The target is a ricin B lectin domain-containing protein from Mycena.

Target sequence: MTAIPTDGTAYVMQDGRTTRCVTLGASPATNYAKIGMEVCVAGSTSQQWKAVSTNADGIHFAFASVAAPSTYLSYVSAEIPNSGGQASLYQQSMGHPEPLEFLLQPAPTANMSILYFSNGPGGVLTANTPDTAANPSQPSPLMMEIVTIDSFTFAYTEPSQFWGFTPVA

Starting minibinder: MEKEKTAEKDGYTIKVEVYREDEDKVTFKVRGIDEEGNEYPILVQAKKSPGFDLDKVLENMKQFLILNTSIFEWVRRKAKERSR

Predicted starting complex, target first:
Amino acid sequence: MTAIPTDGTAYVMQDGRTTRCVTLGASPATNYAKIGMEVCVAGSTSQQWKAVSTNADGIHFAFASVAAPSTYLSYVSAEIPNSGGQASLYQQSMGHPEPLEFLLQPAPTANMSILYFSNGPGGVLTANTPDTAANPSQPSPLMMEIVTIDSFTFAYTEPSQFWGFTPVA
Amino acid sequence: MEKEKTAEKDGYTIKVEVYREDEDKVTFKVRGIDEEGNEYPILVQAKKSPGFDLDKVLENMKQFLILNTSIFEWVRRKAKERSR
Repeated sequence: MTAIPTDGTAYVMQDGRTTRCVTLGASPATNYAKIGMEVCVAGSTSQQWKAVSTNADGIHFAFASVAAPSTYLSYVSAEIPNSGGQASLYQQSMGHPEPLEFLLQPAPTANMSILYFSNGPGGVLTANTPDTAANPSQPSPLMMEIVTIDSFTFAYTEPSQFWGFTPVA
Repeated sequence: MEKEKTAEKDGYTIKVEVYREDEDKVTFKVRGIDEEGNEYPILVQAKKSPGFDLDKVLENMKQFLILNTSIFEWVRRKAKERSR
């Protein structure tokens, strides 16, 4: 698991709170499939994301689906609220708005990053998952949300906003 | 009582104010203002805990933002790219 991916390498992406993986939803060969958090399945291409460097500084990336090449981890612009609310993540193909770019910043957890969105005020990639065993096979939301800090230390403090990248062998 | 705190770093004026206060959290609006006067707002939320003191948290937020000015530069860069 690494905090910063390498251009061209495919990864499983996991947050610091759950044991779940970023997953392209049903109909991965089509556009606009919803992207969520699901139980990790070894070898599942729907859970594999190719890092695409978007700046020479090595800390800006977009993420292309391995299961549906030429589509990306992105959003639908109509769902980005002007007031800093939540927004769901969706598959986007060529001929639509450019792939969502992320700025990676260090998380307090070793080998993990905060992924800031290129849009919206302070939005970060967030695994909005109930931390329960009640329905472990149910998908849970992957969202853009307001970044959360501790009111005393000012450290990033929400592990569902910390992201690690495990290379696909 | 000051409702807004100001700091300067790396060519930005940084202004922090309370945007919203709820029972269990406070949301701050943070504005990075460049030398041309363009504003680059972000939102940051802080969970409340026992001993929460809004004035102290607001003052200490300046230190967090002084250490993280790269976020404002990236938001500014993306905004300029879209306007072209």

All structures here are computed, and every gain or loss in binding is predicted rather than measured.

## Candidate 1: N60V

Consider N60V in the binder's first helix, where Asn60 rests against target Phe154. Predicted affinity falls sharply from that of the starting design, and no reliable pose emerges. Valine is polarity-free and branched near the backbone, which may suit this helical site poorly.

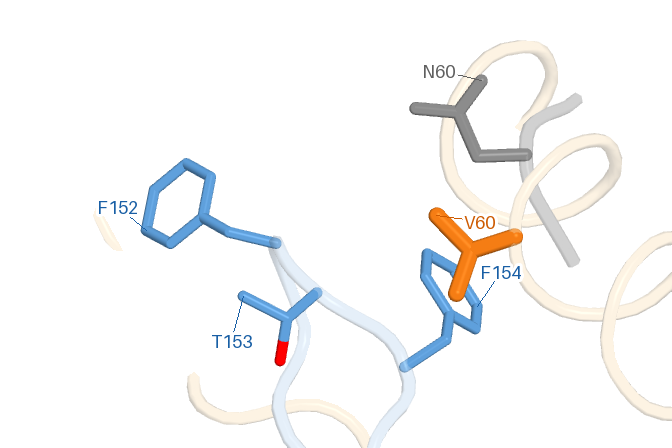
N60V overlaid on the earlier pose near target Phe154, with the old side chain gray, the new one orange and target residues blue. Only one of the repeated predictions is pictured each time, with dashes for its possible hydrogen bonds; some don't hold up in repeat predictions, and the text doesn't count them.

## Candidate 2: T27N, A46E

Binder Thr27 grazes target Ile146, and Ala46, on the binder's fourth strand, meets target Ser151. Swapped in together, T27N and A46E severely impair predicted binding, leaving the pose uncertain. A negative charge near target Asp150 is a plausible cause, though neither mutation is tested alone.

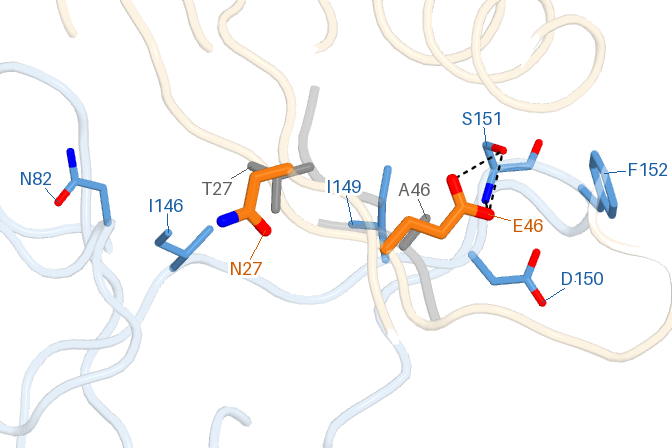
A46E and T27N with target Ile146, Asp150 and Ser151.

## Candidate 3: V44A, S70H, R82T

Binder Val44 lies against target Val147 and Ile149. In the second helix, Ser70 hydrogen-bonds to target Gln105, and Arg82 to the backbone of target Ser118. The predicted effect of mutating all three is strongly unfavorable, with no dependable pose. Lost hydrophobic bulk and lost hydrogen bonds could both contribute.

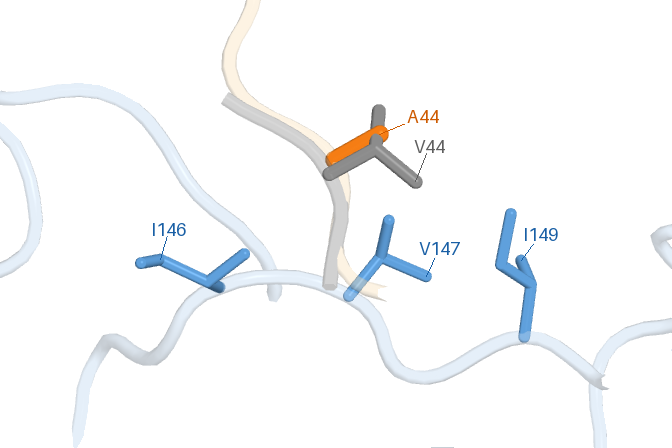
V44A beside target Val147 and Ile149.

## Candidate 4: L43F, M61F, V75L

Binder Leu43 contacts target Gly84 and Ile146, Met61 contacts target Ile149, and Val75 has no lasting partner. These mutations make the binder more potent in prediction, and all three carry forward.

Phe43 covers target Ser83, Pro121 and Ile146 and forms a backbone hydrogen bond with Pro121. Phe61 meets target Phe154, while Leu75 brushes target Ser118 and Gly120. The rings probably bury more nonpolar surface, but the credit cannot be divided.

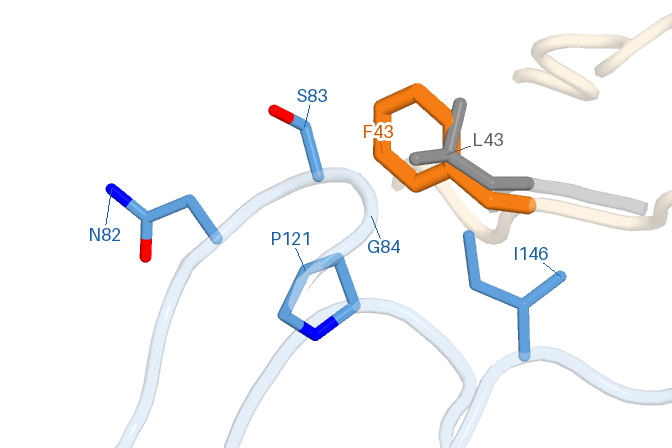
L43F among target Ser83, Pro121 and Ile146.

## Candidate 5: I42F, F61M, F64Y

Binder Ile42 sits against target Gly122, while Phe61 and Phe64 both touch target Phe154. If we introduce these mutations into the best design so far, we expect much looser binding. No convincing pose remains. Crowding at 42 or losing the ring at 61 might be responsible.

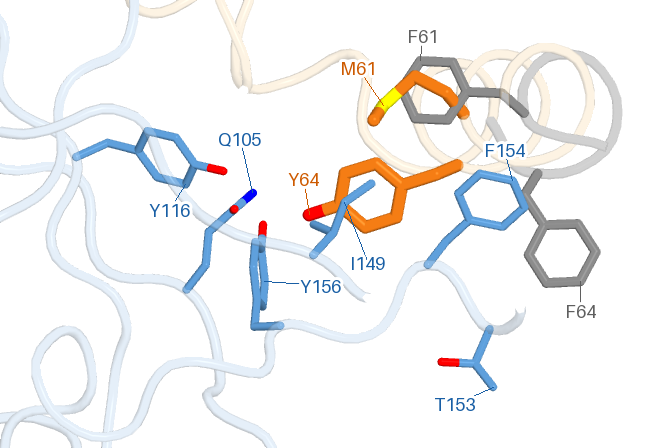
F64Y and F61M overlaid on the earlier pose near target Ile149 and Phe154.

## Candidate 6: A46V

Consider A46V, at the binder alanine facing target Ser151. Predicted affinity is about the same, so Ala46 stays. Valine keeps that contact and also reaches target Ile149, suggesting room for a modest nonpolar side chain but little reward.

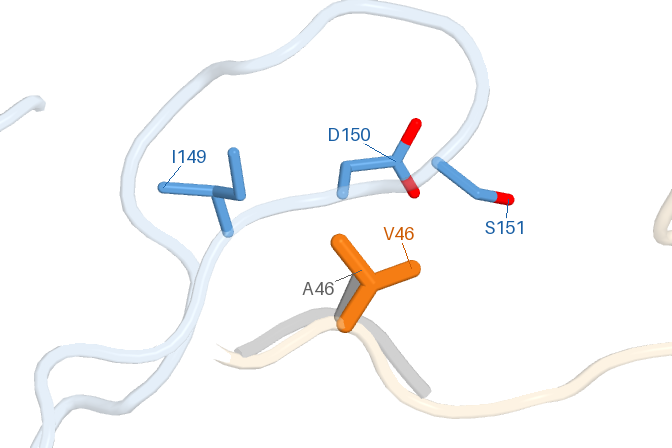
A46V beside target Ile149 and Ser151.

## Candidate 7: A46E, S70Y, R77M

Binder Ala46 contacts target Ser151, while Ser70 and Arg77 only skim target Leu103 and Asn55, respectively. The three substitutions greatly weaken predicted binding and leave the pose unresolved. Glu46 is again a suspect, although the helix mutations may matter too.

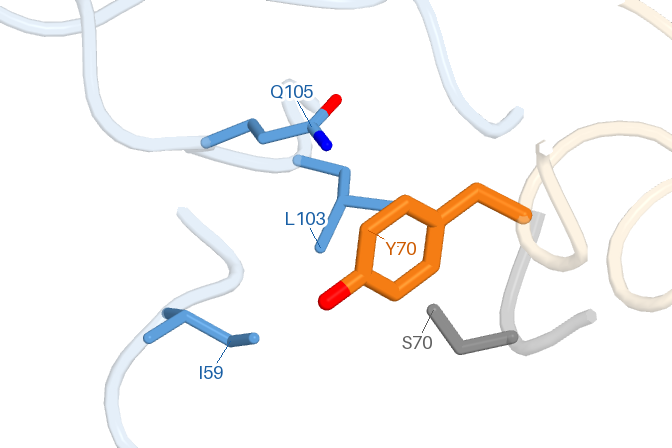
S70Y near target Ile59, Leu103 and Gln105.

## Candidate 8: A46Y, F61M

These mutations replace binder Ala46, against target Ser151, and Phe61, against target Phe154. Their computed effect is highly unfavorable, and the binder is not placed reliably. The starting design docks with Met61, so an oversized Tyr46 seems the likelier cause.

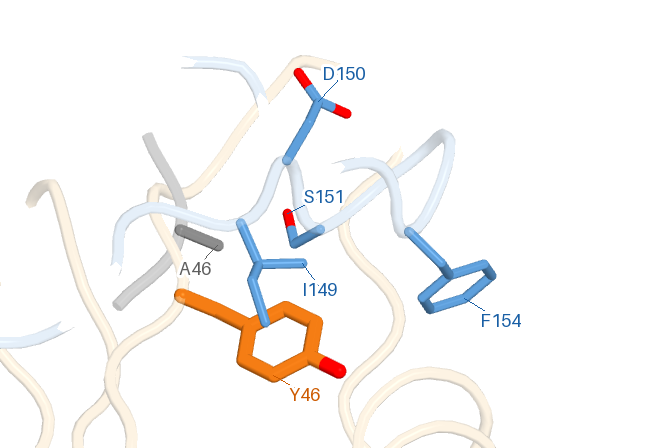
A46Y near target Ile149, Ser151 and Phe154.

## Candidate 9: V57T

Binder Val57, in the first helix, touches target Ser151 and Phe154. V57T leaves the binder about equally potent in prediction and is not kept.

Thr57 retains only Ser151, and the pose shifts. Binder Ala46 and Phe61 gain target Ile149, while Ile71 and Trp74 lose some contacts in the second helix. These changes may offset each other.

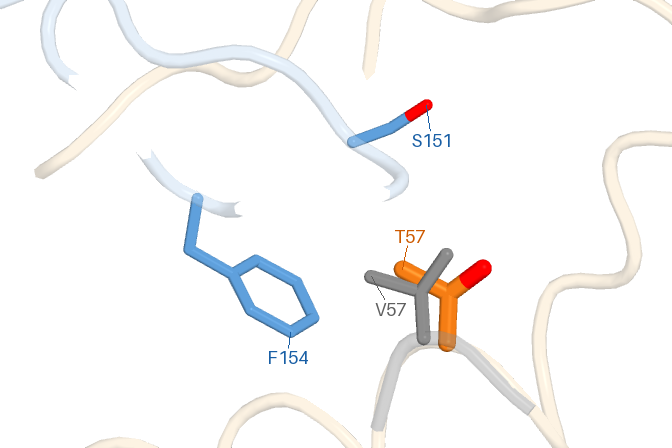
V57T beside target Ser151 and Phe154.

## Candidate 10: I66M

Binder Ile66 makes only glancing contact with target Phe154. If we introduce I66M, predicted binding holds steady, and Ile66 stays. Met66 finds no persistent partner, and although some packing changes elsewhere, this position appears peripheral.

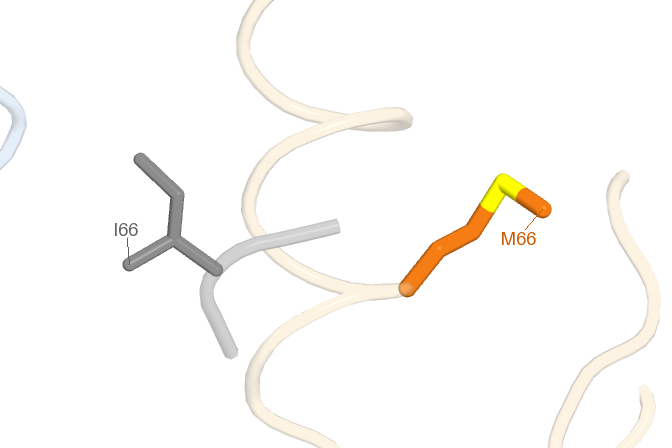
I66M with the old binder overlaid on the new pose and no target residue close enough to draw.

## Candidate 11: Q45E

Consider Q45E. Binder Gln45 pairs its backbone with target Val147 and Ile149, lies against Ile146 and Thr148, and hydrogen-bonds to Thr148. Predicted affinity drops steeply.

Glu45 preserves the backbone pairing but loses the other contacts. Glutamate has nearly the shape of glutamine, so the likely problem is a charge that is costly to bury against this segment.

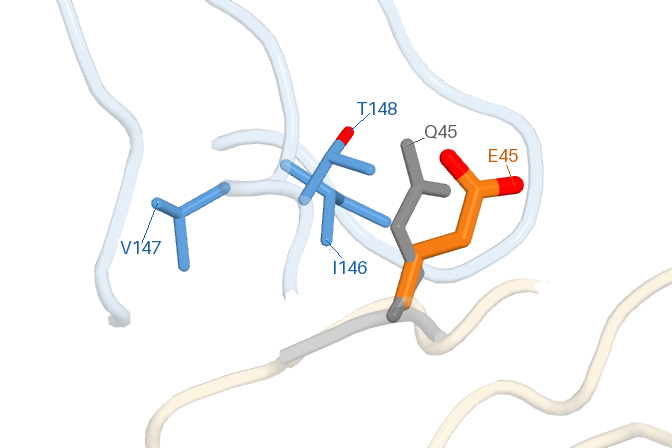
Q45E against target Ile146, Val147 and Thr148.

## Candidate 12: Q45E, A46V, F52V

Binder Gln45 runs along target Ile146 to Ile149, while Ala46 and the loop residue Phe52 meet target Ser151. Swapped in together, these mutations badly impair predicted binding, and no trustworthy pose results. Q45E is damaging alone and could explain the drop, whereas A46V alone is neutral. The role of F52V is unknown.

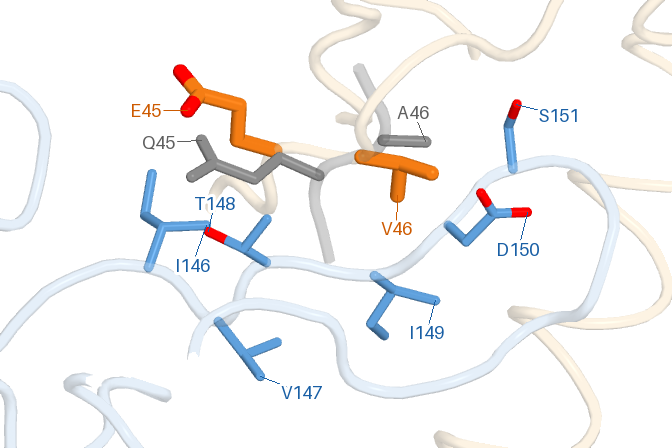
Q45E and A46V along target Ile146 to Ser151.

## Candidate 13: L75M

Binder Leu75 lightly touches target Ser118 and Gly120. The predicted effect of L75M is unfavorable. Met75 grazes only Ser118, and such faint contacts do not readily explain the loss.

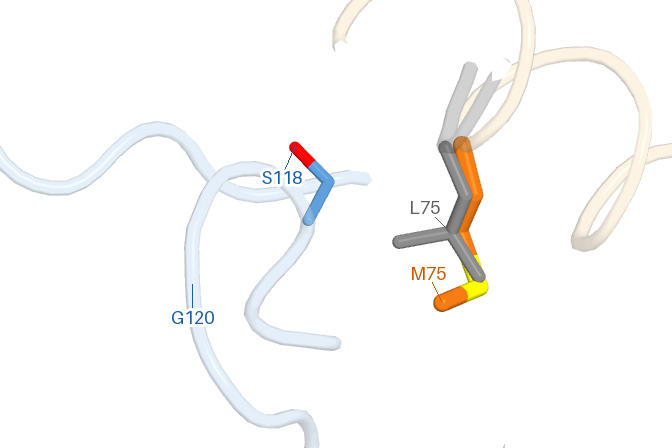
L75M near target Ser118 and Gly120.

## Candidate 14: Y19T, A46W, S70L

Binder Tyr19 rests on target Ser83, Ala46 meets target Ser151, and Ser70 brushes target Leu103. The mutations render the binder far less potent in prediction, with no clear pose. Tryptophan may overfill position 46, as tyrosine seems to, but its effect is not isolated.

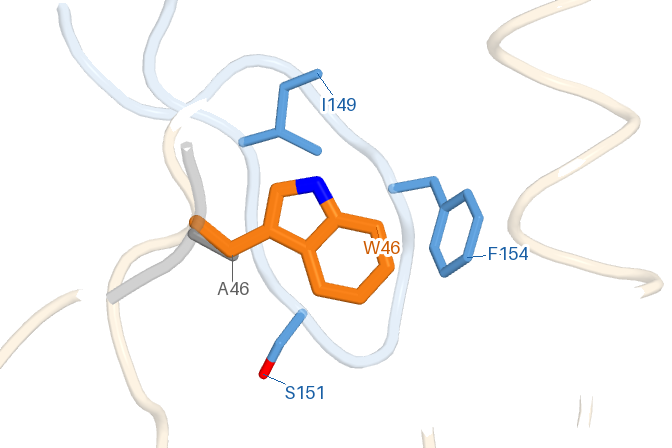
A46W near target Ile149, Ser151 and Phe154.

## Candidate 15: F43T, Q45H, W74I

Binder Phe43 and Gln45 engage target Ser83, Pro121 and Ile146 to Ile149. Trp74 spans a broad target patch that includes His60, Leu103 and Tyr116. If we replace all three, we expect far looser binding. No credible pose remains, plausibly because both the strand and the second helix lose a large ring.

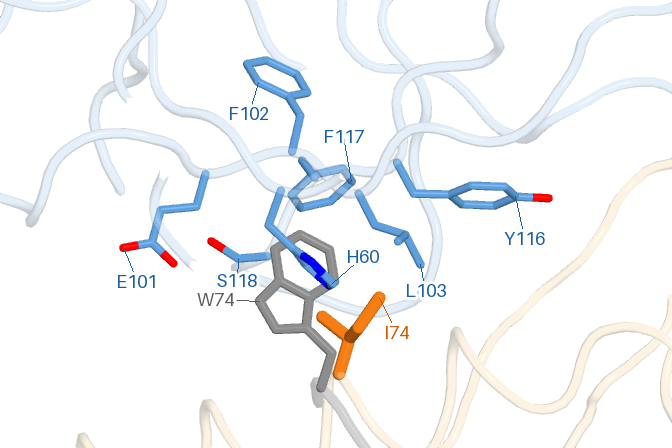
W74I overlaid on the earlier pose among target His60, Leu103 and Tyr116.

## Candidate 16: Q45L, I66F

Consider Q45L with I66F. Binder Gln45 touches target Ile146 and hydrogen-bonds to Thr148, while Ile66 skims target Phe154. Predicted affinity is essentially unchanged, and neither mutation is kept.

Leu45 maintains the backbone pairing and leans on Thr148, while Phe66 has no regular partner. The side-chain hydrogen bond thus looks dispensable, which supports charge as the problem with Glu45.

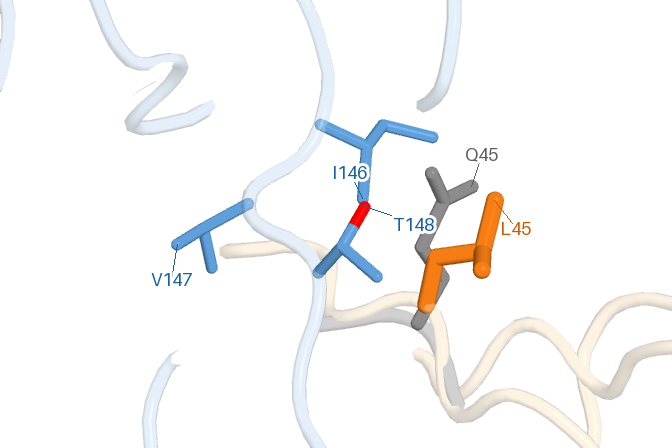
Q45L against target Ile146, Val147 and Thr148.

## Candidate 17: V44Y

Binder Val44 contacts target Val147 and Ile149. Swapped into the best design so far, V44Y boosts predicted binding and carries forward.

Tyr44 keeps both partners, perhaps covering them more fully. The pose also shifts: binder Ile42 reaches target Tyr116, Phe61 reaches target Ile149, and Arg82 forms a salt bridge with target Glu101. Some packing by binder Phe43, Val57 and Ile71 is lost. The gain may owe as much to this reseating as to the ring itself.

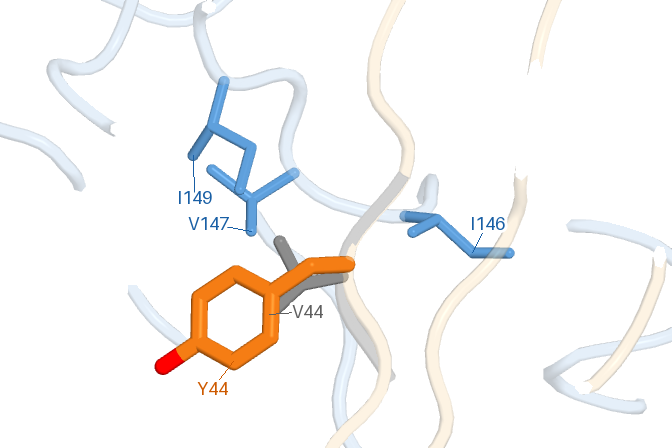
V44Y beside target Val147 and Ile149.

## Candidate 18: I42M, F64Y

Binder Ile42 now touches target Tyr116, and Phe64 touches target Phe154. The predicted effect of I42M with F64Y is favorable, and both are kept.

Met42 reaches target Tyr116 and Gly122, possibly helped by its flexibility, while Tyr64 stays on Phe154. Binder Phe43 regains its backbone bond to target Pro121. Binder Lys78 settles against target Leu103 and Ser118, as it and Arg82 give up salt bridges to target Glu101. Neither mutation can be credited alone, but Tyr64 is evidently tolerated here, so candidate 5's loss may lie with its other mutations.

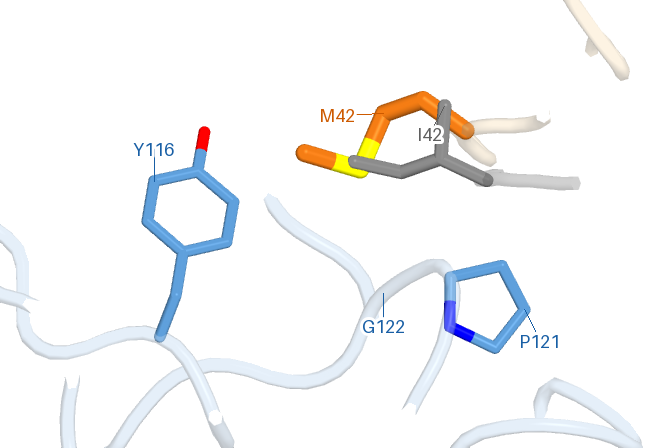
I42M near target Tyr116, Pro121 and Gly122.

## What the target wants

Candidate 18 is the best design overall, carrying I42M, L43F, V44Y, M61F, F64Y and V75L. It is predicted to bind far better than the start, with a confidently modelled interface.

Final sequence: MEKEKTAEKDGYTIKVEVYREDEDKVTFKVRGIDEEGNEYPMFYQAKKSPGFDLDKVLENFKQYLILNTSIFEWLRRKAKERSR

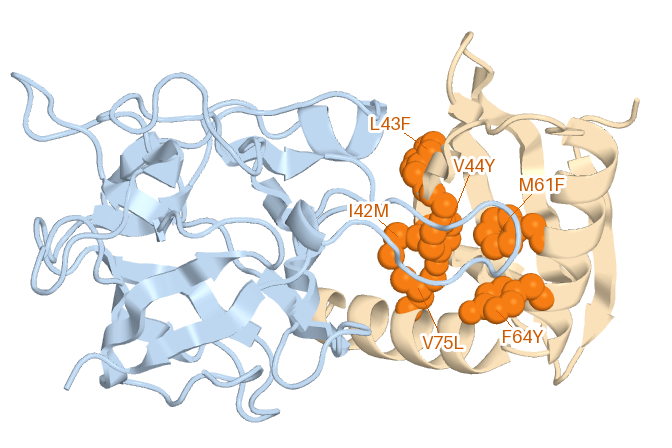
The final complex, with the target pale blue, the binder pale orange and side chains that differ from the start as orange spheres.

The predictions favor a binder strand that pairs its backbone with target Val147 and Ile149 through position 45, and with target Pro121 through position 43. Along it, they favor a flexible hydrophobe at 42, aromatics at 43 and 44, uncharged glutamine or leucine at 45, and small alanine or valine at 46.

The preferred first helix gathers Asn60 and aromatics at 61 and 64 around target Phe154, while position 66 tolerates varied hydrophobes. The second helix sets Trp74 against target Leu103, Gln105 and Tyr116, and does better with leucine than methionine at 75.

The clearest mutations to avoid in the binder are Q45E and N60V. Glutamate or large rings at 46, and shrinking 43, 44 or 74, also look risky, though those predictions come only from combined mutations.